# Mutations in an antibody Fv against a RelE/ParE family toxin

The target was the type II toxin-antitoxin system RelE/ParE family toxin from Rothia nasimurium: MSASSWSLIYDKDCIKALKKLDKPTRRRIMDALDWLASSPTPQAHCKALTGEFTGLWRYRIGNYRVILDLDQGELIIIALNAGHRSKIYR

The starting Fv had a heavy chain (HC) and a light chain (LC), each numbered sequentially: VH: EVQLVESGGGLVQPGGSLRLSCAASGFTLSDFPIHWVRQAPGKGLEWVASIYEIIDFDSYADSVKGRFTISADTSKNTAYLQMNSLRAEDTAVYYCARAGINVGEIPDGDPNALNYWGQGTLVTVSS VL: DIQMTQSPSSLSASVGDRVTITCRASQSIGNYLAWYQQKPGKAPKLLIYSASNLQSGVPSRFSGSRSGTDFTLTISSLQPEDFATYYCQQGLGSIWTFGQGTKVEIK

All structures and mutational effects described here came from computation, and none was measured in an experiment.

## HC I54→V + I55→L + D58→T + LC S50→G

In CDR-H2, the HC I54 backbone hydrogen-bonded to target K19, HC I55 lay against target I15 and M30, and HC D58 formed a salt bridge with target K23 and a backbone hydrogen bond to R27. LC S50, in CDR-L2, grazed target S5. The combination was predicted to be harmful. No reliable binding pose emerged, so the lost charge at HC 58 was only one possible cause.

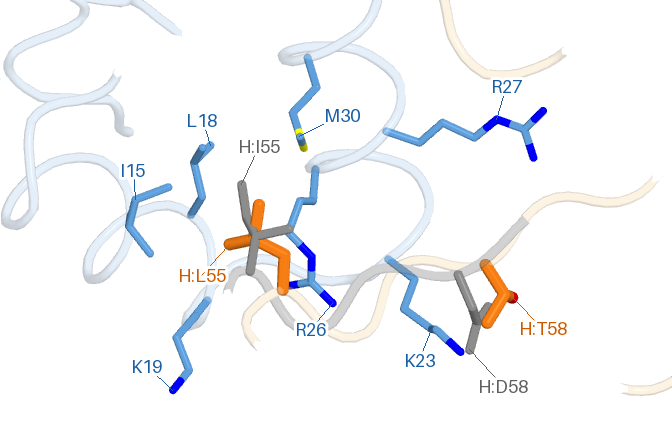
HC I55→L + D58→T near target I15, K23, R27 and M30, with old side chains gray, new ones orange and target residues blue. Each close-up shows one of several predicted models, with close polar atoms joined by dashes; the description keeps to bonds found in a majority of the models.

## LC S50→E

LC S50 sat at the rim of the interface, just reaching target S5. Glutamate there was predicted to be very harmful. The mutant could not be placed with confidence, perhaps because the site had little room for a long, charged side chain.

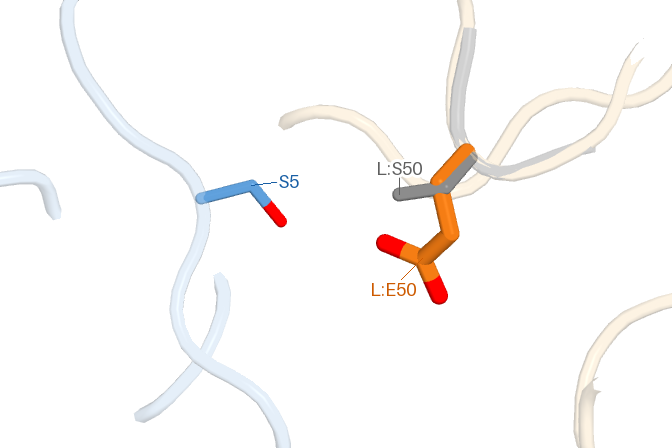
LC S50→E overlaid on the parent pose beside target S5.

## LC L92→N

LC L92, in CDR-L3, rested against target D34. The prediction for asparagine was strongly harmful. Although the mutation put a polar amide where a nonpolar side chain had been, there was no dependable structure to explain the loss.

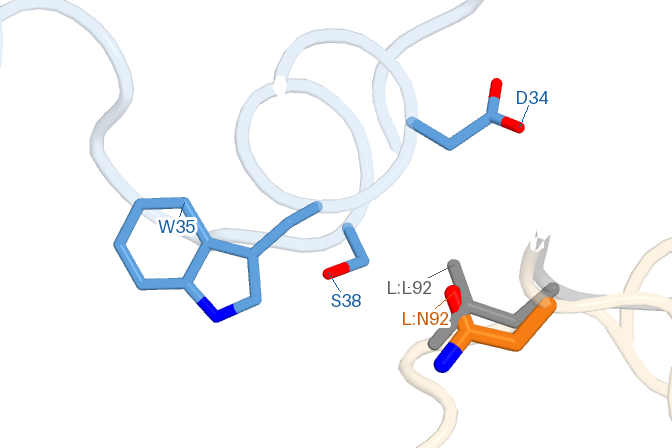
LC L92→N overlaid on the parent pose near target D34, W35 and S38.

## LC N31→S

In CDR-L1, LC N31 leaned on target S5. Shortening it to serine was predicted to be harmless, but brought no gain and was not kept. The LC S31 backbone hydrogen-bonded to the same target serine, apparently an even trade.

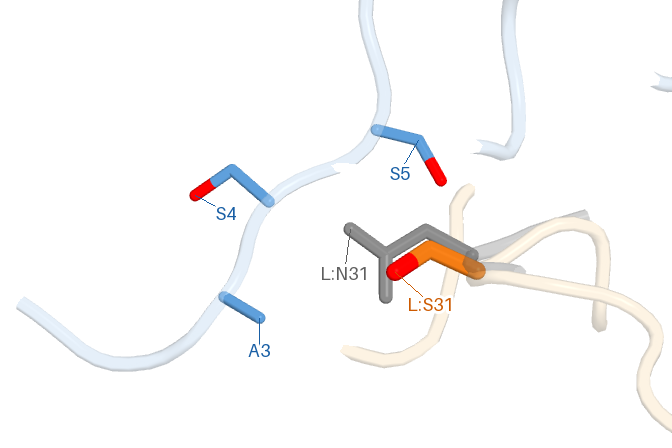
LC N31→S beside target A3, S4 and S5.

## HC S59→A + LC N31→R + S50→L + S94→L

HC S59 skimmed target R27, while LC N31 and S50 lay by target S5. LC S94, in CDR-L3, touched target R27 and bonded through its backbone to target D31. Together the mutations were predicted to be very harmful, and they gave no trustworthy complex. The larger LC side chains may have crowded the interface.

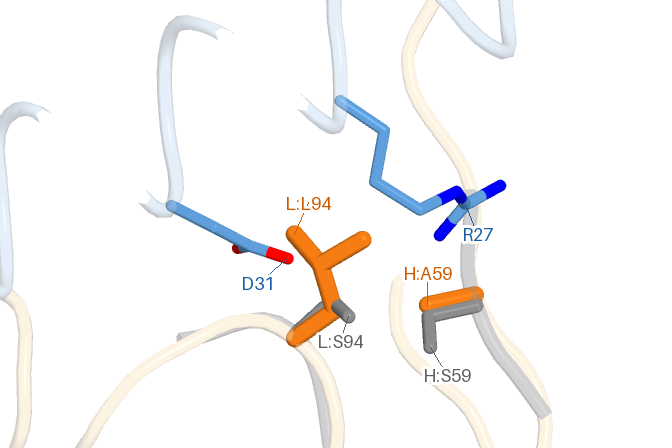
HC S59→A + LC S94→L overlaid on the parent pose near target R27 and D31.

## HC S59→N + G104→L + LC Y32→M + G93→E

HC S59 lay at the edge of target R27, and HC G104, in CDR-H3, paired backbone to backbone with target Y10. LC Y32 covered target D34, A37 and S38, and both it and LC G93 hydrogen-bonded to that aspartate. This mutant was predicted to be harmful. Its pose was uncertain, and no single mutation could be blamed.

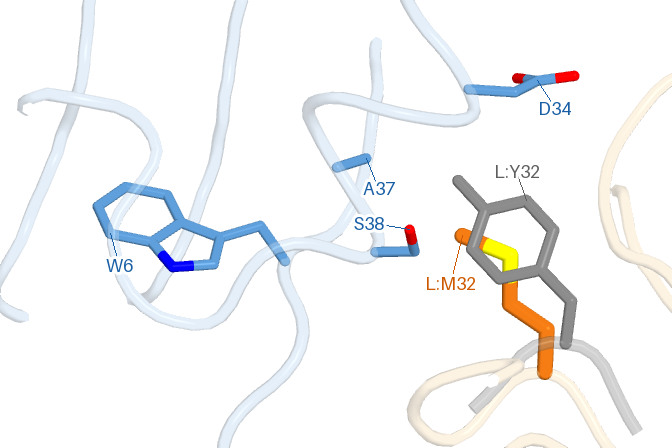
LC Y32→M among target W6, D34, A37 and S38.

## HC F57→L

The ring of HC F57, in CDR-H2, lay on the helical target residues R27 and M30. Leucine was predicted to be very helpful, and this mutant became the parent sequence. HC L57 kept those contacts and also reached target R26. A smaller, branched side chain probably fitted better between the methionine and the aliphatic stems of the arginines.

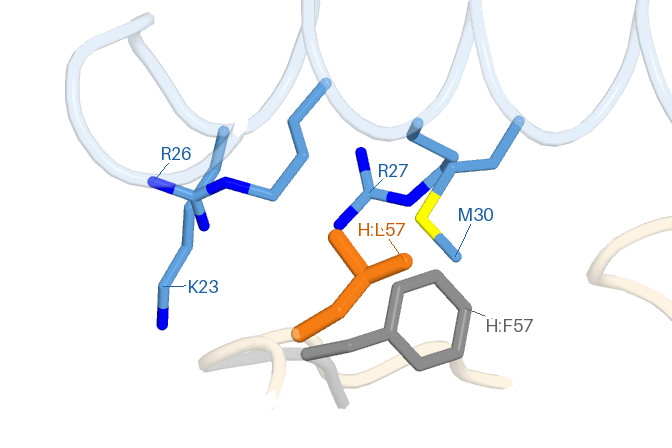
HC F57→L among target K23, R26, R27 and M30.

## HC I55→F + G104→L + P107→Q + LC Y32→F

In the new parent sequence, HC I55 touched target I15 and M30 and bonded through its backbone to R26. HC G104 paired with the target Y10 backbone, HC P107 had no lasting contact, and LC Y32 rested on target D34. The set was predicted to be helpful, and all four mutations entered the parent sequence.

HC F55 added contacts with target Y10 and L18, while HC L104 kept the backbone pairing and lay across target I9 and D11. HC Q107 met target I9, and LC F32 spread over target D34, A37 and S38. Nearby, HC I54 gained target I15 and HC N102 lost target L8. Fuller burial of nonpolar surface plausibly drove the gain, though this mutant could not apportion the credit.

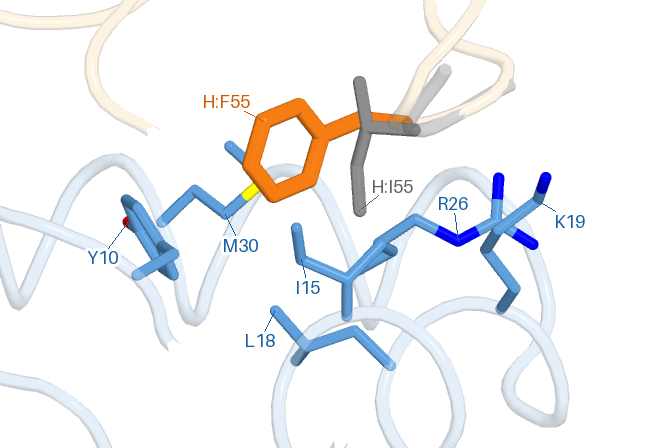
HC I55→F among target Y10, I15, L18 and M30.

## HC F55→I + LC I29→Y + F32→H + L92→N

HC F55 covered the target patch of Y10, I15, L18 and M30. LC I29 grazed target S38, LC F32 lay on target D34, A37 and S38, and LC L92 also met D34. These mutations were predicted to be strongly harmful. HC I55 no longer reached target Y10, and LC H32 and N92 made only glancing contact. A new backbone hydrogen bond from LC Y29 to target S38 seemingly could not offset the looser packing of both chains.

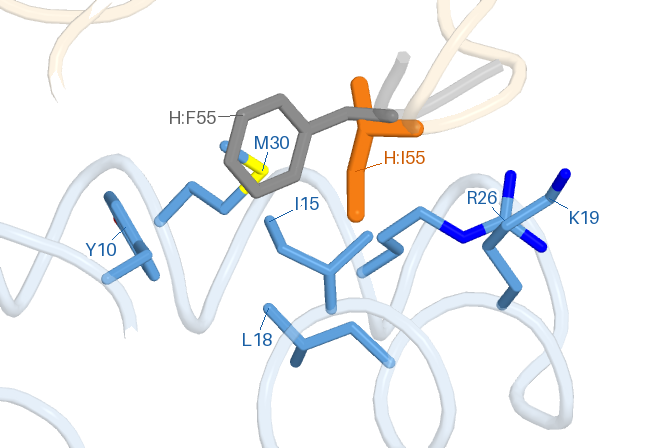
HC F55→I near target Y10, I15, L18, R26 and M30.

## HC D58→P

HC D58 formed salt bridges with target K23 and R27, and its backbone bonded to R27. Proline was predicted to be harmful. The backbone bond survived but the salt bridges did not, and HC D56 and L57 also lost contacts along the target helix. Both the missing charge and a stiffer loop may have contributed.

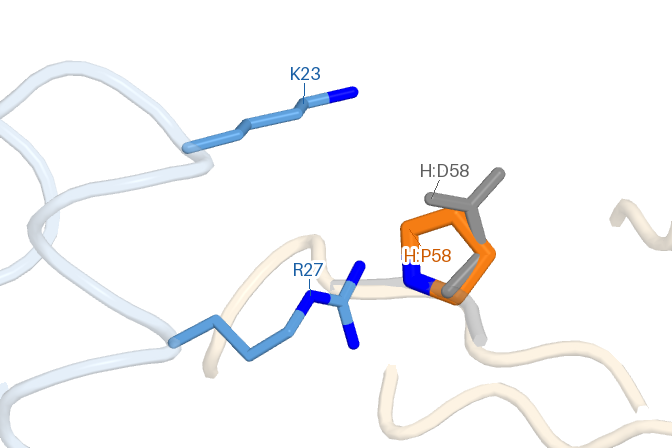
HC D58→P beside target K23 and R27.

## HC I54→Q + D58→Q + N102→Y + LC G93→V

HC I54 contacted target I15 and K19, HC D58 paired with target K23 and R27, and HC N102 lay along target Y10. The LC G93 backbone bonded to target D34. The predicted effect was very harmful. HC Y102 gained packing against target S7, L8 and I9, but HC Q54 left target I15 and LC V93 held no stable contact. HC Q58 and D56 reached target K23 only by hydrogen bonds, so weaker charge pairing was a likely contributor.

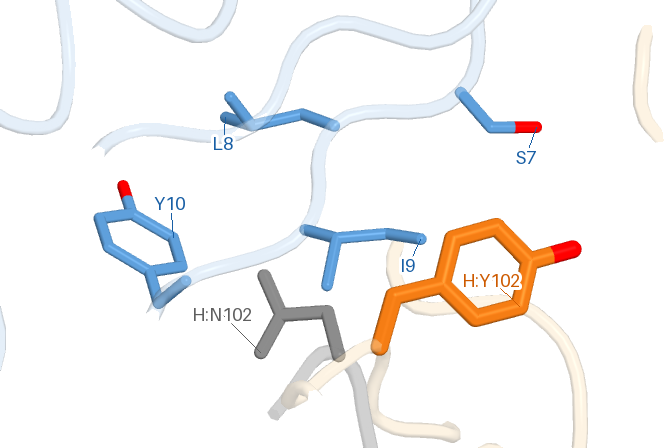
HC N102→Y along target S7, L8, I9 and Y10.

## HC F55→D + D58→V + S59→G + LC G93→A

HC F55 sat on the target's hydrophobic patch, HC D58 bridged target K23 and R27, HC S59 brushed R27, and LC G93 bonded to target D34. Changing them together was predicted to be severely harmful. No credible pose was found. Putting a charge on the nonpolar patch while removing one from the basic helix probably suited neither site.

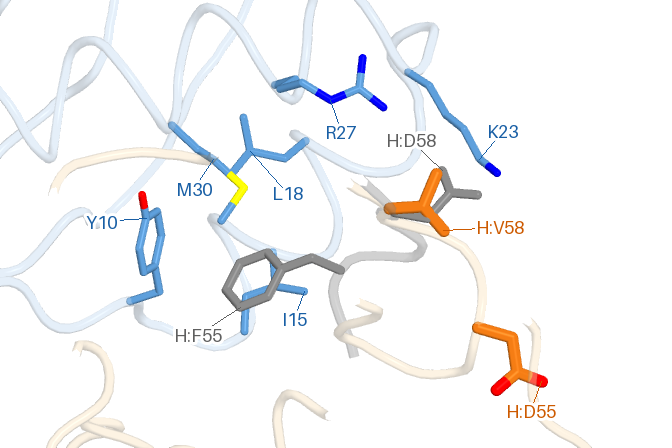
HC F55→D + D58→V overlaid on the parent pose near target Y10, I15, L18, K23, R27 and M30.

## HC E53→V + LC G30→H + N31→Q + L92→T

HC E53 and LC G30 only just reached target K19 and S38, respectively. LC N31 touched target S5, and LC L92 touched target D34. This mutant was predicted to be harmless, with no advantage, so the parent sequence stayed. LC H30 settled on target W35 and S38, LC Q31 moved to S38, and HC N102 regained target L8. These gains may have balanced the losses, which included steady contact at LC 92 and the salt bridge from HC D56 to target K23.

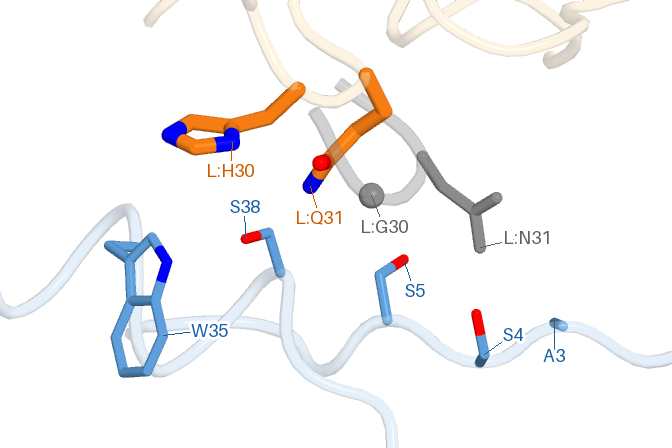
LC G30→H + N31→Q near target S5, W35 and S38.

## HC D58→Y

The carboxylate of HC D58 paired with target K23 and R27. Tyrosine in its place was predicted to be very harmful. HC Y58 hydrogen-bonded to K23 and kept the backbone bond to R27, but the salt bridges vanished, as did that between HC D56 and target R26. Together with the proline result, this suggested that the position needed negative charge, for which a neutral hydrogen bond was a poor substitute.

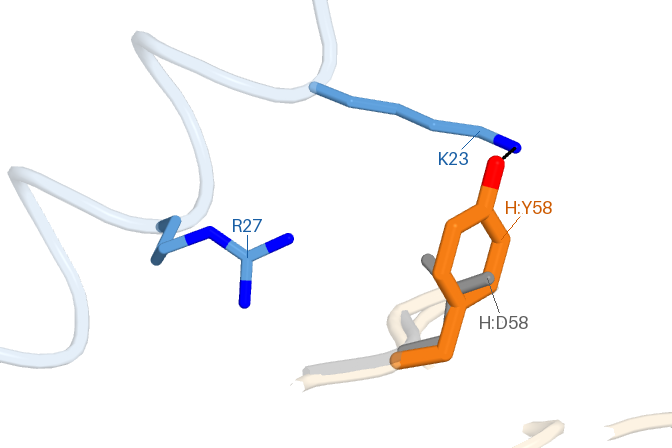
HC D58→Y beside target K23 and R27.

## HC I54→V

HC I54 touched target I15 and bonded through its backbone to target K19. Valine was predicted to be harmless, making no real difference, and was not carried forward. It preserved the same contacts, so the extra carbon of isoleucine appeared dispensable.

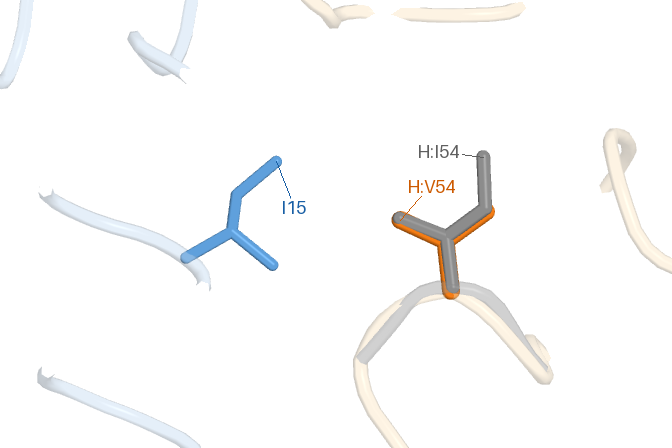
HC I54→V beside target I15.

## HC F55→I

The HC F55 ring spanned target Y10, I15, L18 and M30. Restoring isoleucine alone was predicted to be harmful. HC I55 picked up packing against target R26 but lost Y10, while HC L57 left target M30 and HC L104 left target D11. New hydrogen bonds from HC N102 and LC N31 to the target backbone apparently did not compensate. This reversion implied that phenylalanine had contributed to the earlier four-mutation gain, probably through its longer reach.

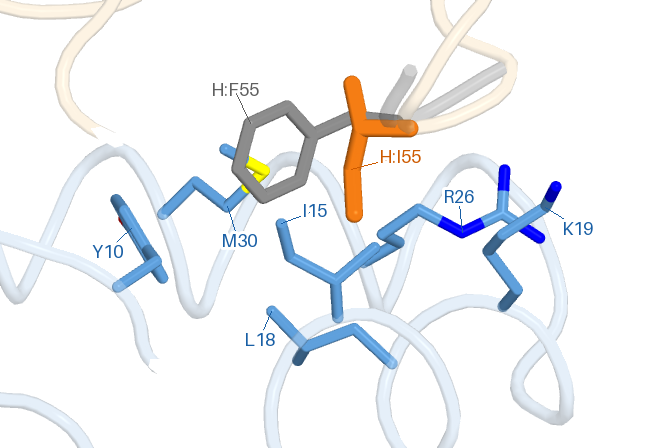
HC F55→I among target Y10, I15, L18, R26 and M30.

## The final design and what the target favored

The best design overall carried HC I55→F + F57→L + G104→L + P107→Q + LC Y32→F. It had a confidently modelled interface and was predicted to be far better than the start.

Its sequence was: VH: EVQLVESGGGLVQPGGSLRLSCAASGFTLSDFPIHWVRQAPGKGLEWVASIYEIFDLDSYADSVKGRFTISADTSKNTAYLQMNSLRAEDTAVYYCARAGINVLEIQDGDPNALNYWGQGTLVTVSS VL: DIQMTQSPSSLSASVGDRVTITCRASQSIGNFLAWYQQKPGKAPKLLIYSASNLQSGVPSRFSGSRSGTDFTLTISSLQPEDFATYYCQQGLGSIWTFGQGTKVEIK

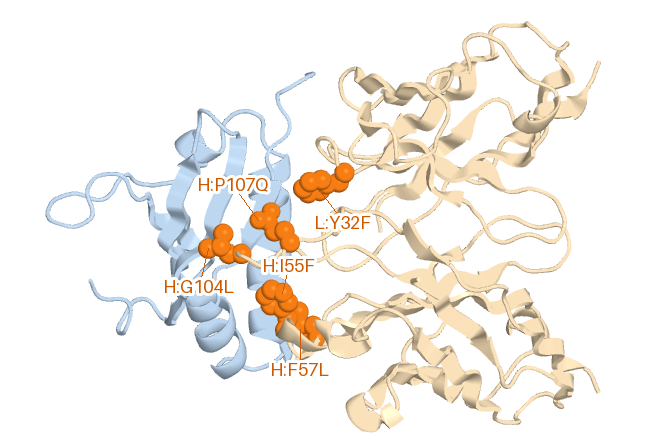
The whole final complex, with the target pale blue, the binder pale orange and side chains that differ from the start as orange spheres.

The predictions most clearly favored a CDR-H2 that combined nonpolar packing with negative charge. That meant phenylalanine at HC 55 over target Y10, I15, L18 and M30, leucine at HC 57 against target R26, R27 and M30, and aspartate at HC 58 facing target K23 and R27. HC D56 added salt bridges but was never varied, and HC 54 accepted isoleucine or valine.

In CDR-H3, the favored design paired HC 102 and 104 with the target Y10 backbone, while LC F32 and CDR-L3 covered the target helix around D34. HC L104, HC Q107 and LC F32 were never tested singly, so their individual value remained open. LC 31 tolerated serine and, alongside other mutations, glutamine.

The predictions disfavored removing the charge at HC 58, returning HC 55 to isoleucine, and placing glutamate at LC 50 or asparagine at LC 92, although threonine at LC 92 was tolerated in combination. Every mutant that replaced LC G93 also did worse, always with other mutations present, so the predictions only tentatively favored keeping that glycine.